The binder covers a helical patch on Csm2, a protein of bacterial type III-A CRISPR systems. On this target surface, M78, P81, I84, Y85 and G88 form a largely nonpolar strip, bordered by Q74, N77, K80, K82, R89 and K95.

Target sequence: MSAKKENKQQGEKKCDRNKFYKEMRDLSLKPTDSAYPDFLLVQTEDFVKDWLNRMTKTQMRNVFELIKDCNSLQDVNMTKPKLIYTAGRLSGEAKNFLLALSKLVTNVENEEDMGALKKFIETVLAYHKYYALN

Starting minibinder: GEDEFSEEEFYREFSDFASEVVMFLIEFEEKGNSSDIEKMFNNFQEFLDEWEESDNPEELLEDFMKKLLKLLKDKDAKKKLEKIYEKFLKAVQ

The two are predicted to dock like this:
């Protein structure tokens, strides 16, 4: 029990969720933005580590496959109600993440946006495979 | 109802409608309704699974809404759900 707090320093805090969701909304579909590499490679890792580690690997893979299988804007539009449905079956931060993702998919307007969405969720999946507690 | 209403516009409106229904069900569940709520979610999942492959999606939607309204006992809840449905029908005509 006590070993999981080794090396913790006073004042250390978890990733700021509000900041992450704002950056997710603003940057995840903008791969040419100068802030994008930090968002995708640092902020997304910290968020997954701190807030999505209790989401099961099966749950995360189902979300990834839903997005990966999109081939048209019609497919992307239909992910919104499916993400909200899935969020309704989850709790904690996994639920909030899926609700935020359901809003993000409405910002996909073209093939480049769809590609960026897929890259984002693939990155989330990769970090989740490393940090997931199950 | 214009025949020129694009397929993309229809799917966006349908997606918004389905999203509002799911959010309605989540809110209804949070109020402590348990046994009927599970049936409502199951009906919704079946509807979404069948809708994509249906030869008659309008009939499927009407059947789904009838099942959902039948399970609701609260008149205010029925009215809210009917408004969600009416909003969609107006948007796609």
């Amino acid at each position: 029990m006590s070993a999981k707090k080794e090396n913790k320093q006073q004042g250390e805090k978890k990733c700021d969720r509000n900041k992450f969701y704002k950056e997710m909304r603003d940057l995840s579909l903008k791969p040419t933005d100068s802030a994008y590499p930090d968002f995708l490679l640092v902020q997304t890792e910290d968020f997954v580590k701190d807030w999505l580690n209790r989401m099961t690997k099966t749950q995360m893979r189902n979300v990834f496959e839903l997005i990966k299988d999109c081939n048209s804007l019609q497919d992307v539009n239909m992910t919104k109600p499916k993400l909200i449905y899935t969020a309704g079956r989850l709790s904690g931060e996994a639920k909030n993440f899926l609700l935020a993702l359901s809003k993000l998919v409405t910002n996909v307007e073209n093939e480049e946006d769809m590609g960026a969405l897929k890259k984002f969720i693939e990155t989330v999946l990769a970090y989740h495979k490393y940090y997931a507690l199950n | 109802g214009e025949d020129e209403f694009s397929e993309e516009e229809f799917y966006r409106e349908f997606s918004d409608f389905a999203s509002e229904v799911v959010m309605f069900l989540i809110e209804f569940e949070e109020k402590g309704n348990s046994s009927d709520i599970e049936k409502m979610f199951n009906n919704f999942q079946e509807f979404l699974d069948e809708w994509e492959e249906s030869d008659n999606p309008e009939e499927l939607l009407e059947d789904f809404m009838k099942k959902l309204l039948k399970l609701l006992k609260d008149k205010d809840a029925k009215k809210k759900l009917e408004k969600i449905y009416e909003k969609f029908l107006k948007a796609v005509q």

The binder meets this strip with its first two helices. All structures and binding effects here are computed, and none is measured. Each variant is compared with the template, the best design so far. Mutations are always in the binder.

## Variant 1: E52Y

How would binding shift if the binder took on E52Y?

Result: It would probably weaken sharply. E52, on helix 2, forms a salt bridge with target K82. Tyrosine gives up that charge and adds bulk, either of which may explain why no reliable complex emerges.

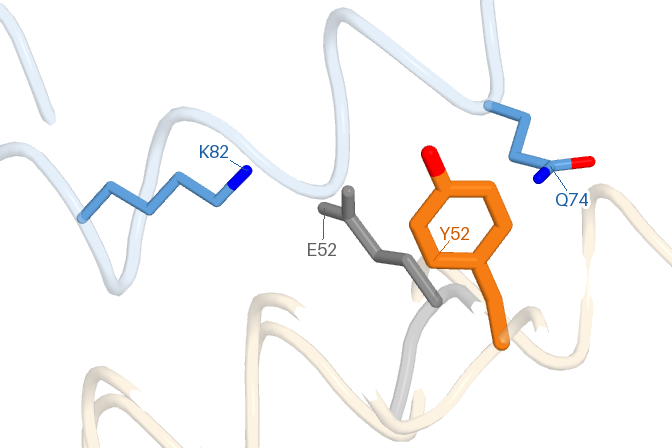
E52Y laid onto the earlier pose near Q74 and K82, with the old side chain gray, the new one orange and target residues blue. Only one of the repeated predictions is pictured each time, with dashes for its possible hydrogen bonds; the text goes by what most predictions agree on, which may be fewer bonds.

## Variant 2: F41W

Can you tell me how binding changes, if at all, with F41W?

Result: Predicted binding drops steeply. F41, on helix 2, rests against target Y85 and R89. Tryptophan is also aromatic but may be too large here, and the binder's placement becomes uncertain.

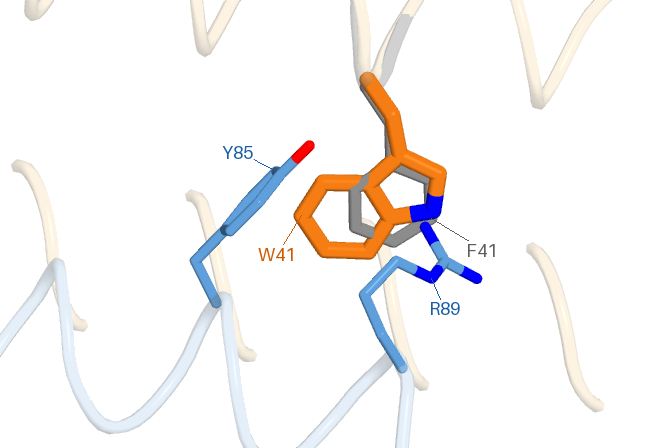
F41W laid onto the earlier pose beside target Y85 and R89.

## Variant 3: F41N

In the computational model, does F41N tighten or loosen the complex?

Result: It loosens the modelled complex greatly, leaving no dependable pose. Small, polar asparagine probably cannot replace the broad face that phenylalanine offers target Y85 and R89.

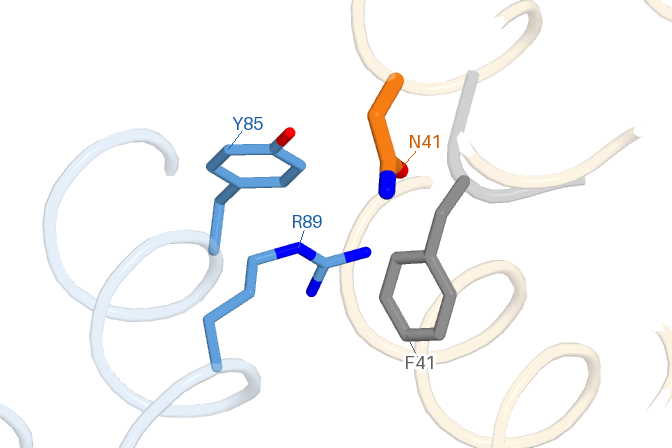
F41N with target Y85 and R89.

## Variant 4: V22L

Would you expect V22L to destabilise the complex?

Result: No, the complex is likely stabilised. V22, on helix 1, touches target I84 and Y85. Leucine keeps both and also reaches P81, apparently filling more of the nonpolar strip. V22L enters the template.

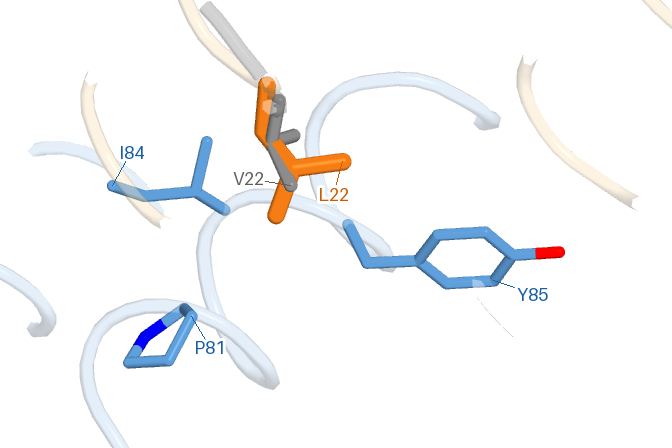
V22L with target P81, I84 and Y85.

## Variant 5: I26N

What would I26N do to binding?

Result: It would likely weaken it greatly. I26, on helix 1, lies over target G88, where the lack of a side chain exposes a flat surface. Polar asparagine is probably a poor cover, and no clear binding pose is found.

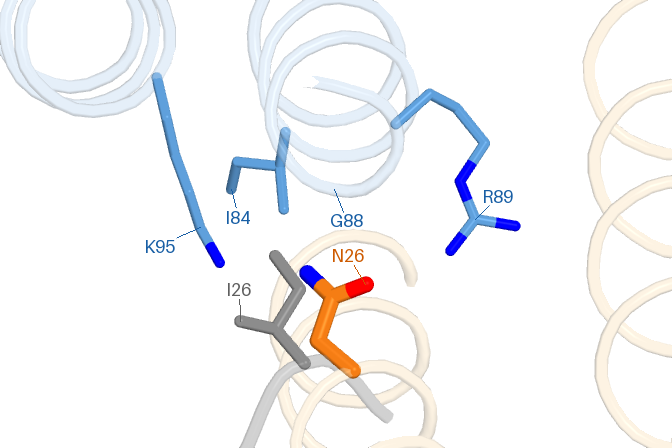
I26N with target I84, G88, R89 and K95.

## Variant 6: I26Q

Can you say which way binding moves with I26Q?

Result: Far downward, by prediction. Glutamine trades the packing on target G88 for a hydrogen bond to the backbone of I84, while binder Y11 gains contact with target M78. These gains seem not to repay the loss of nonpolar cover.

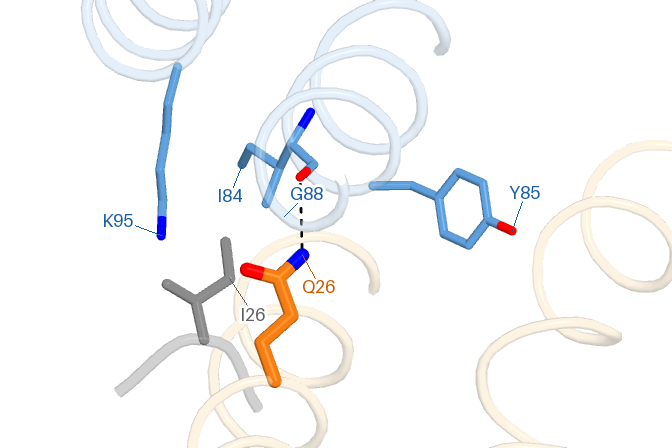
I26Q with target I84, Y85, G88 and K95.

## Variant 7: E30P

Does E30P tighten or loosen the modelled complex?

Result: It loosens it considerably. E30 forms a salt bridge with target K95, whereas proline makes no lasting target contact. Proline also lacks a backbone NH and may distort the end of helix 1.

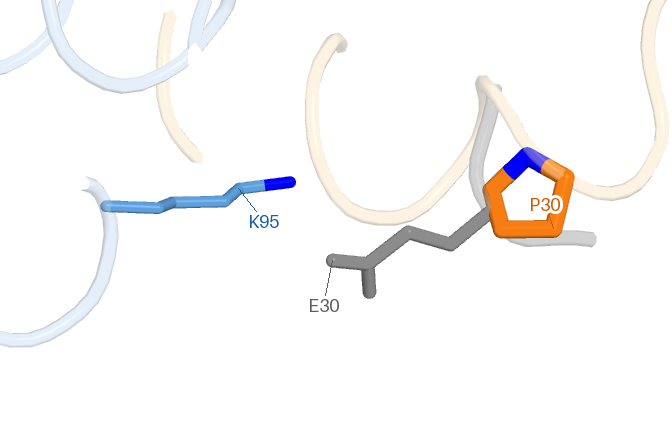
E30P with target K95.

## Variant 8: E8N

Is E8N expected to destabilise the complex?

Result: No, stability likely stays about the same. E8, early in helix 1, only grazes target Q74. Asparagine makes a hydrogen bond to it, but at this edge water may serve equally well. The template keeps E8.

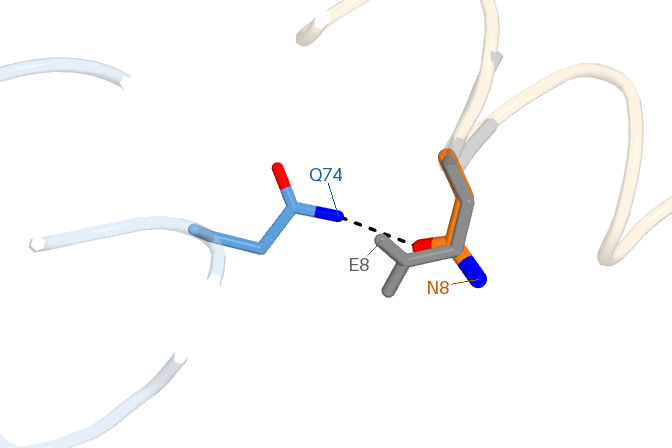
E8N with target Q74.

## Variant 9: I26E+E30D

How would binding respond to I26E+E30D?

Result: It would probably be much weaker, with no trustworthy pose. Glutamate puts a charge where I26 covers target G88, and the shorter aspartate may struggle to reach target K95. Either could be responsible, though the loss fits the other polar replacements of I26.

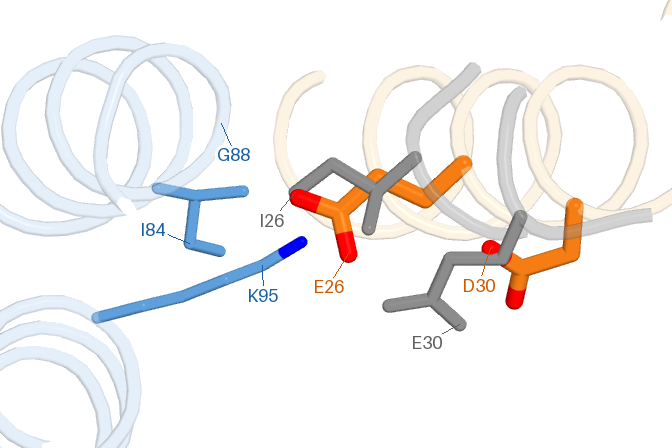
I26E+E30D with target I84, G88 and K95.

## Variant 10: S15G

Could you tell me whether S15G shifts binding?

Result: Predicted binding shifts upward. S15, on helix 1, hydrogen-bonds to the backbone of target N77. Glycine loses that bond and merely brushes N77, M78 and P81. These contacts do not explain the gain, although removing the side chain may let the helices settle closer. S15G joins the template.

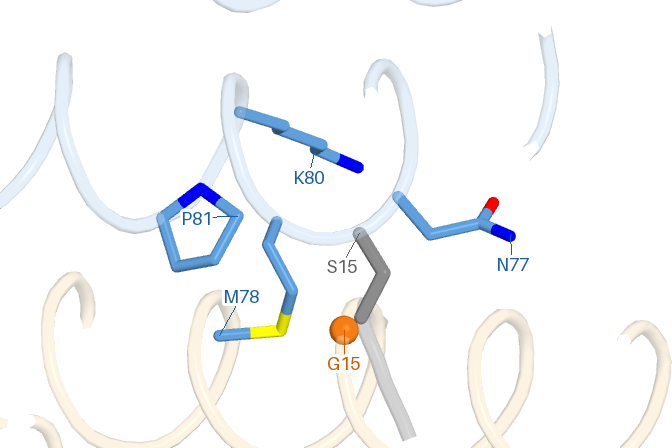
S15G with target N77, M78, K80 and P81.

## Variant 11: F41L+F44W

In the model, is the complex tighter or looser with F41L+F44W?

Result: Much looser, with no settled pose predicted. In this template F41 covers target Y85, G88 and R89, while F44, also on helix 2, hardly meets Y85. Leucine removes an aromatic face and tryptophan may crowd its neighbours, but their effects cannot be separated.

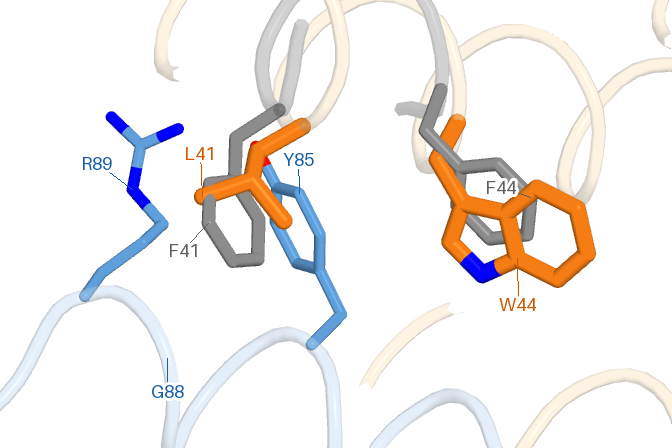
F41L+F44W with target Y85, G88 and R89.

## Variant 12: G15F+E52I

Would you expect G15F+E52I to make the complex less stable?

Result: Yes, probably far less, and the pose is unresolved. E52 no longer holds a steady target contact in this template, while G15 sits close to target N77, M78 and P81. Crowding by phenylalanine is therefore the likelier cause, though neither mutation is tested alone.

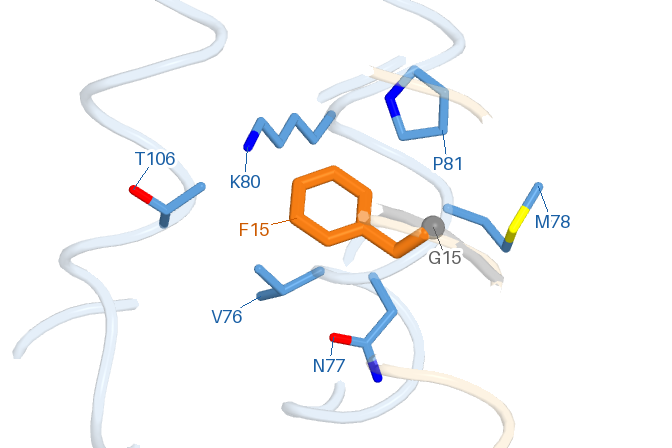
G15F laid onto the earlier pose near target V76, N77, M78, K80, P81 and T106.

## Variant 13: S19L

How would binding shift if the binder carried S19L?

Result: It would likely fall a long way. S19, on helix 1, sits against target K80. Leucine gives no convincing complex, perhaps because the gap only has room for a small residue.

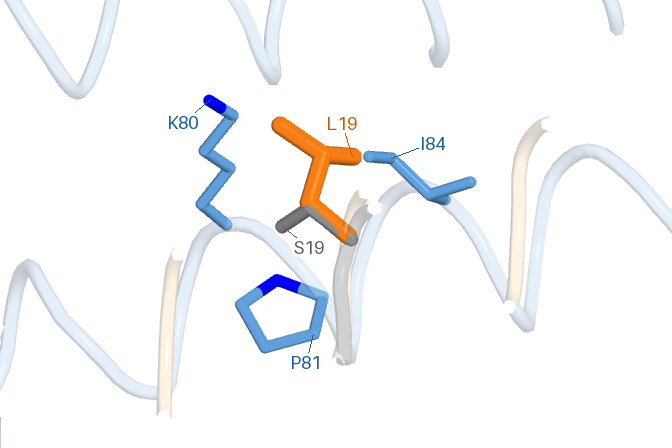
S19L laid onto the earlier pose near target K80, P81 and I84.

## Variant 14: S19E

Can you tell me what happens to binding with S19E?

Result: It is predicted to decline steeply. Glutamate could in principle pair with target K80, which serine touches, yet no reliable pose forms. With charged and nonpolar replacements both faring badly, size is the likely constraint.

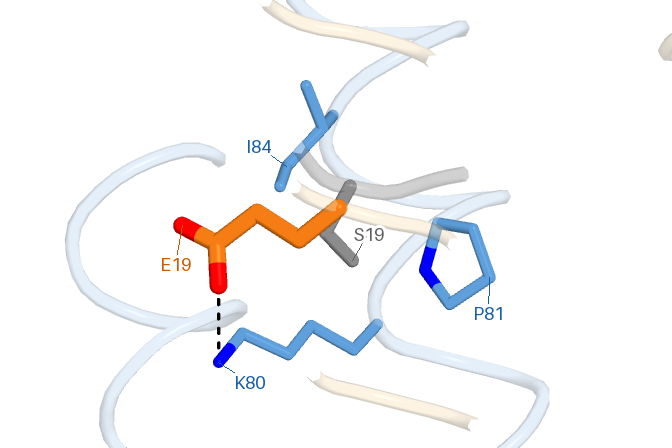
S19E with target K80, P81 and I84.

## Variant 15: F41I

Does the model show F41I tightening or loosening the complex?

Result: It loosens the modelled complex markedly. Isoleucine retains target Y85 but loses G88 and R89. Other contacts rearrange: binder I26 replaces L22 against target I84, binder N42 hydrogen-bonds to Y85, and binder E52 meets M78. Nonpolar character alone seems insufficient without the shape of the phenyl ring.

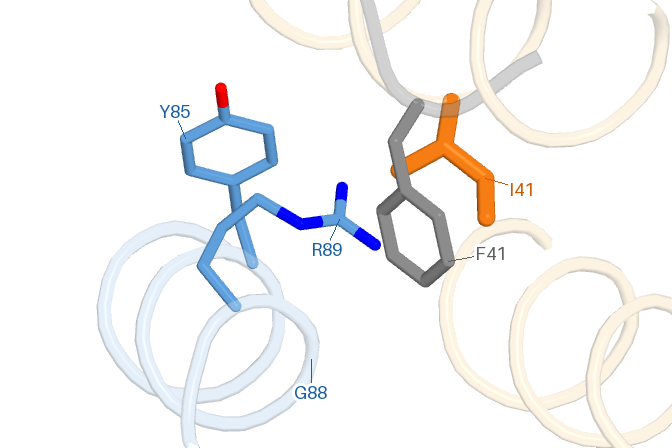
F41I with target Y85, G88 and R89.

## Variant 16: Y11M+N42D

Should Y11M+N42D be expected to destabilise the complex?

Result: No, it is likely stabilised. On helix 1, Y11 leans on target Q74, whereas methionine lies against M78, a plausible nonpolar match. On helix 2, N42 skims target Y85 and R89, and aspartate makes no persistent contact, though its charge may suit this basic region. Neither mutation can be credited alone, and both enter the template.

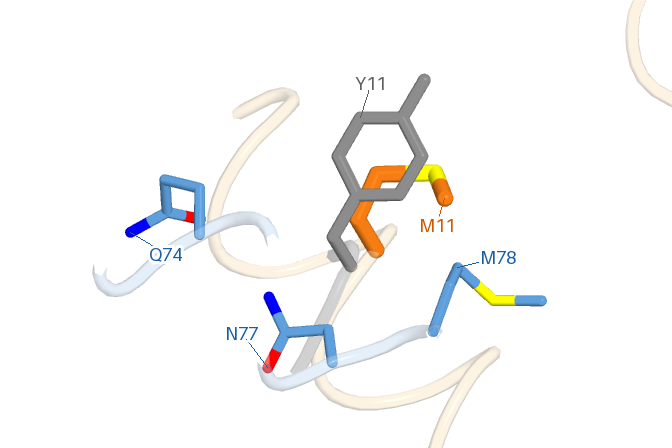
Y11M with target Q74, N77 and M78.

## Variant 17: M23L+F41M

Where would M23L+F41M take binding?

Result: It would probably weaken greatly. On helix 1, L23 touches target I84 just as M23 does. M41 keeps target Y85 but loses G88 and R89, while binder L48 gains contact with target M78. The resemblance to F41I points to position 41, without excluding a cost from M23L.

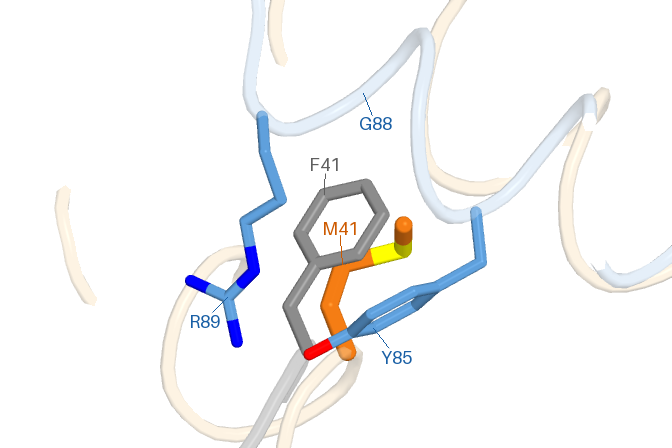
F41M with target Y85, G88 and R89.

## Variant 18: R12K

Could you say how binding moves, if at all, with R12K?

Result: Predicted binding is essentially unchanged. Both residues are positively charged and make only glancing contact with target N77 from helix 1, so little is exchanged. The template keeps R12.

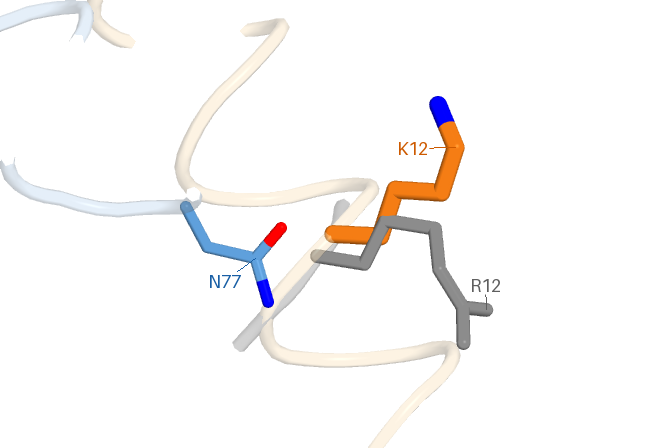
R12K with target N77.

## The final design

The best design carries Y11M+S15G+V22L+N42D. Its predicted binding is far better than the starting binder's, and its interface is modelled with confidence.

Final sequence: GEDEFSEEEFMREFGDFASEVLMFLIEFEEKGNSSDIEKMFDNFQEFLDEWEESDNPEELLEDFMKKLLKLLKDKDAKKKLEKIYEKFLKAVQ

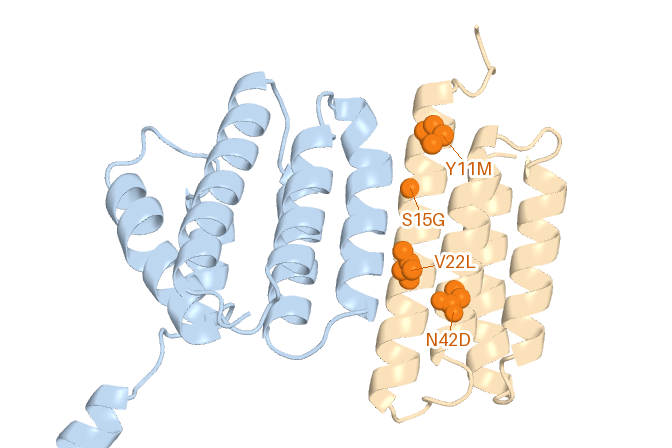
The final complex, with the target pale blue, the binder pale orange and side chains that differ from the start as orange spheres.

## What this target wants

The predictions favor continuous nonpolar cover along the target strip. Binder M11 and F14 meet M78, A18 meets P81, L22 spans P81, I84 and Y85, M23 meets I84, and I26 covers G88. From helix 2, F41 lies across Y85, G88 and R89, with Q45 also against Y85. Phenylalanine fares best of the residues tried at 41.

They also favor small residues where helix 1 appears to run close to the target, namely glycine at 15 and serine at 19. At the rim, binder E30 and E38 pair with target K95 and R89, while binder positions 8 and 12 tolerate the substitutions tried.

The predictions argue against polar residues at 26, larger ones at 19, replacing F41, proline at 30, tyrosine at 52 and, less certainly, bulk at 15. In these models, a new hydrogen bond does not make up for lost nonpolar packing.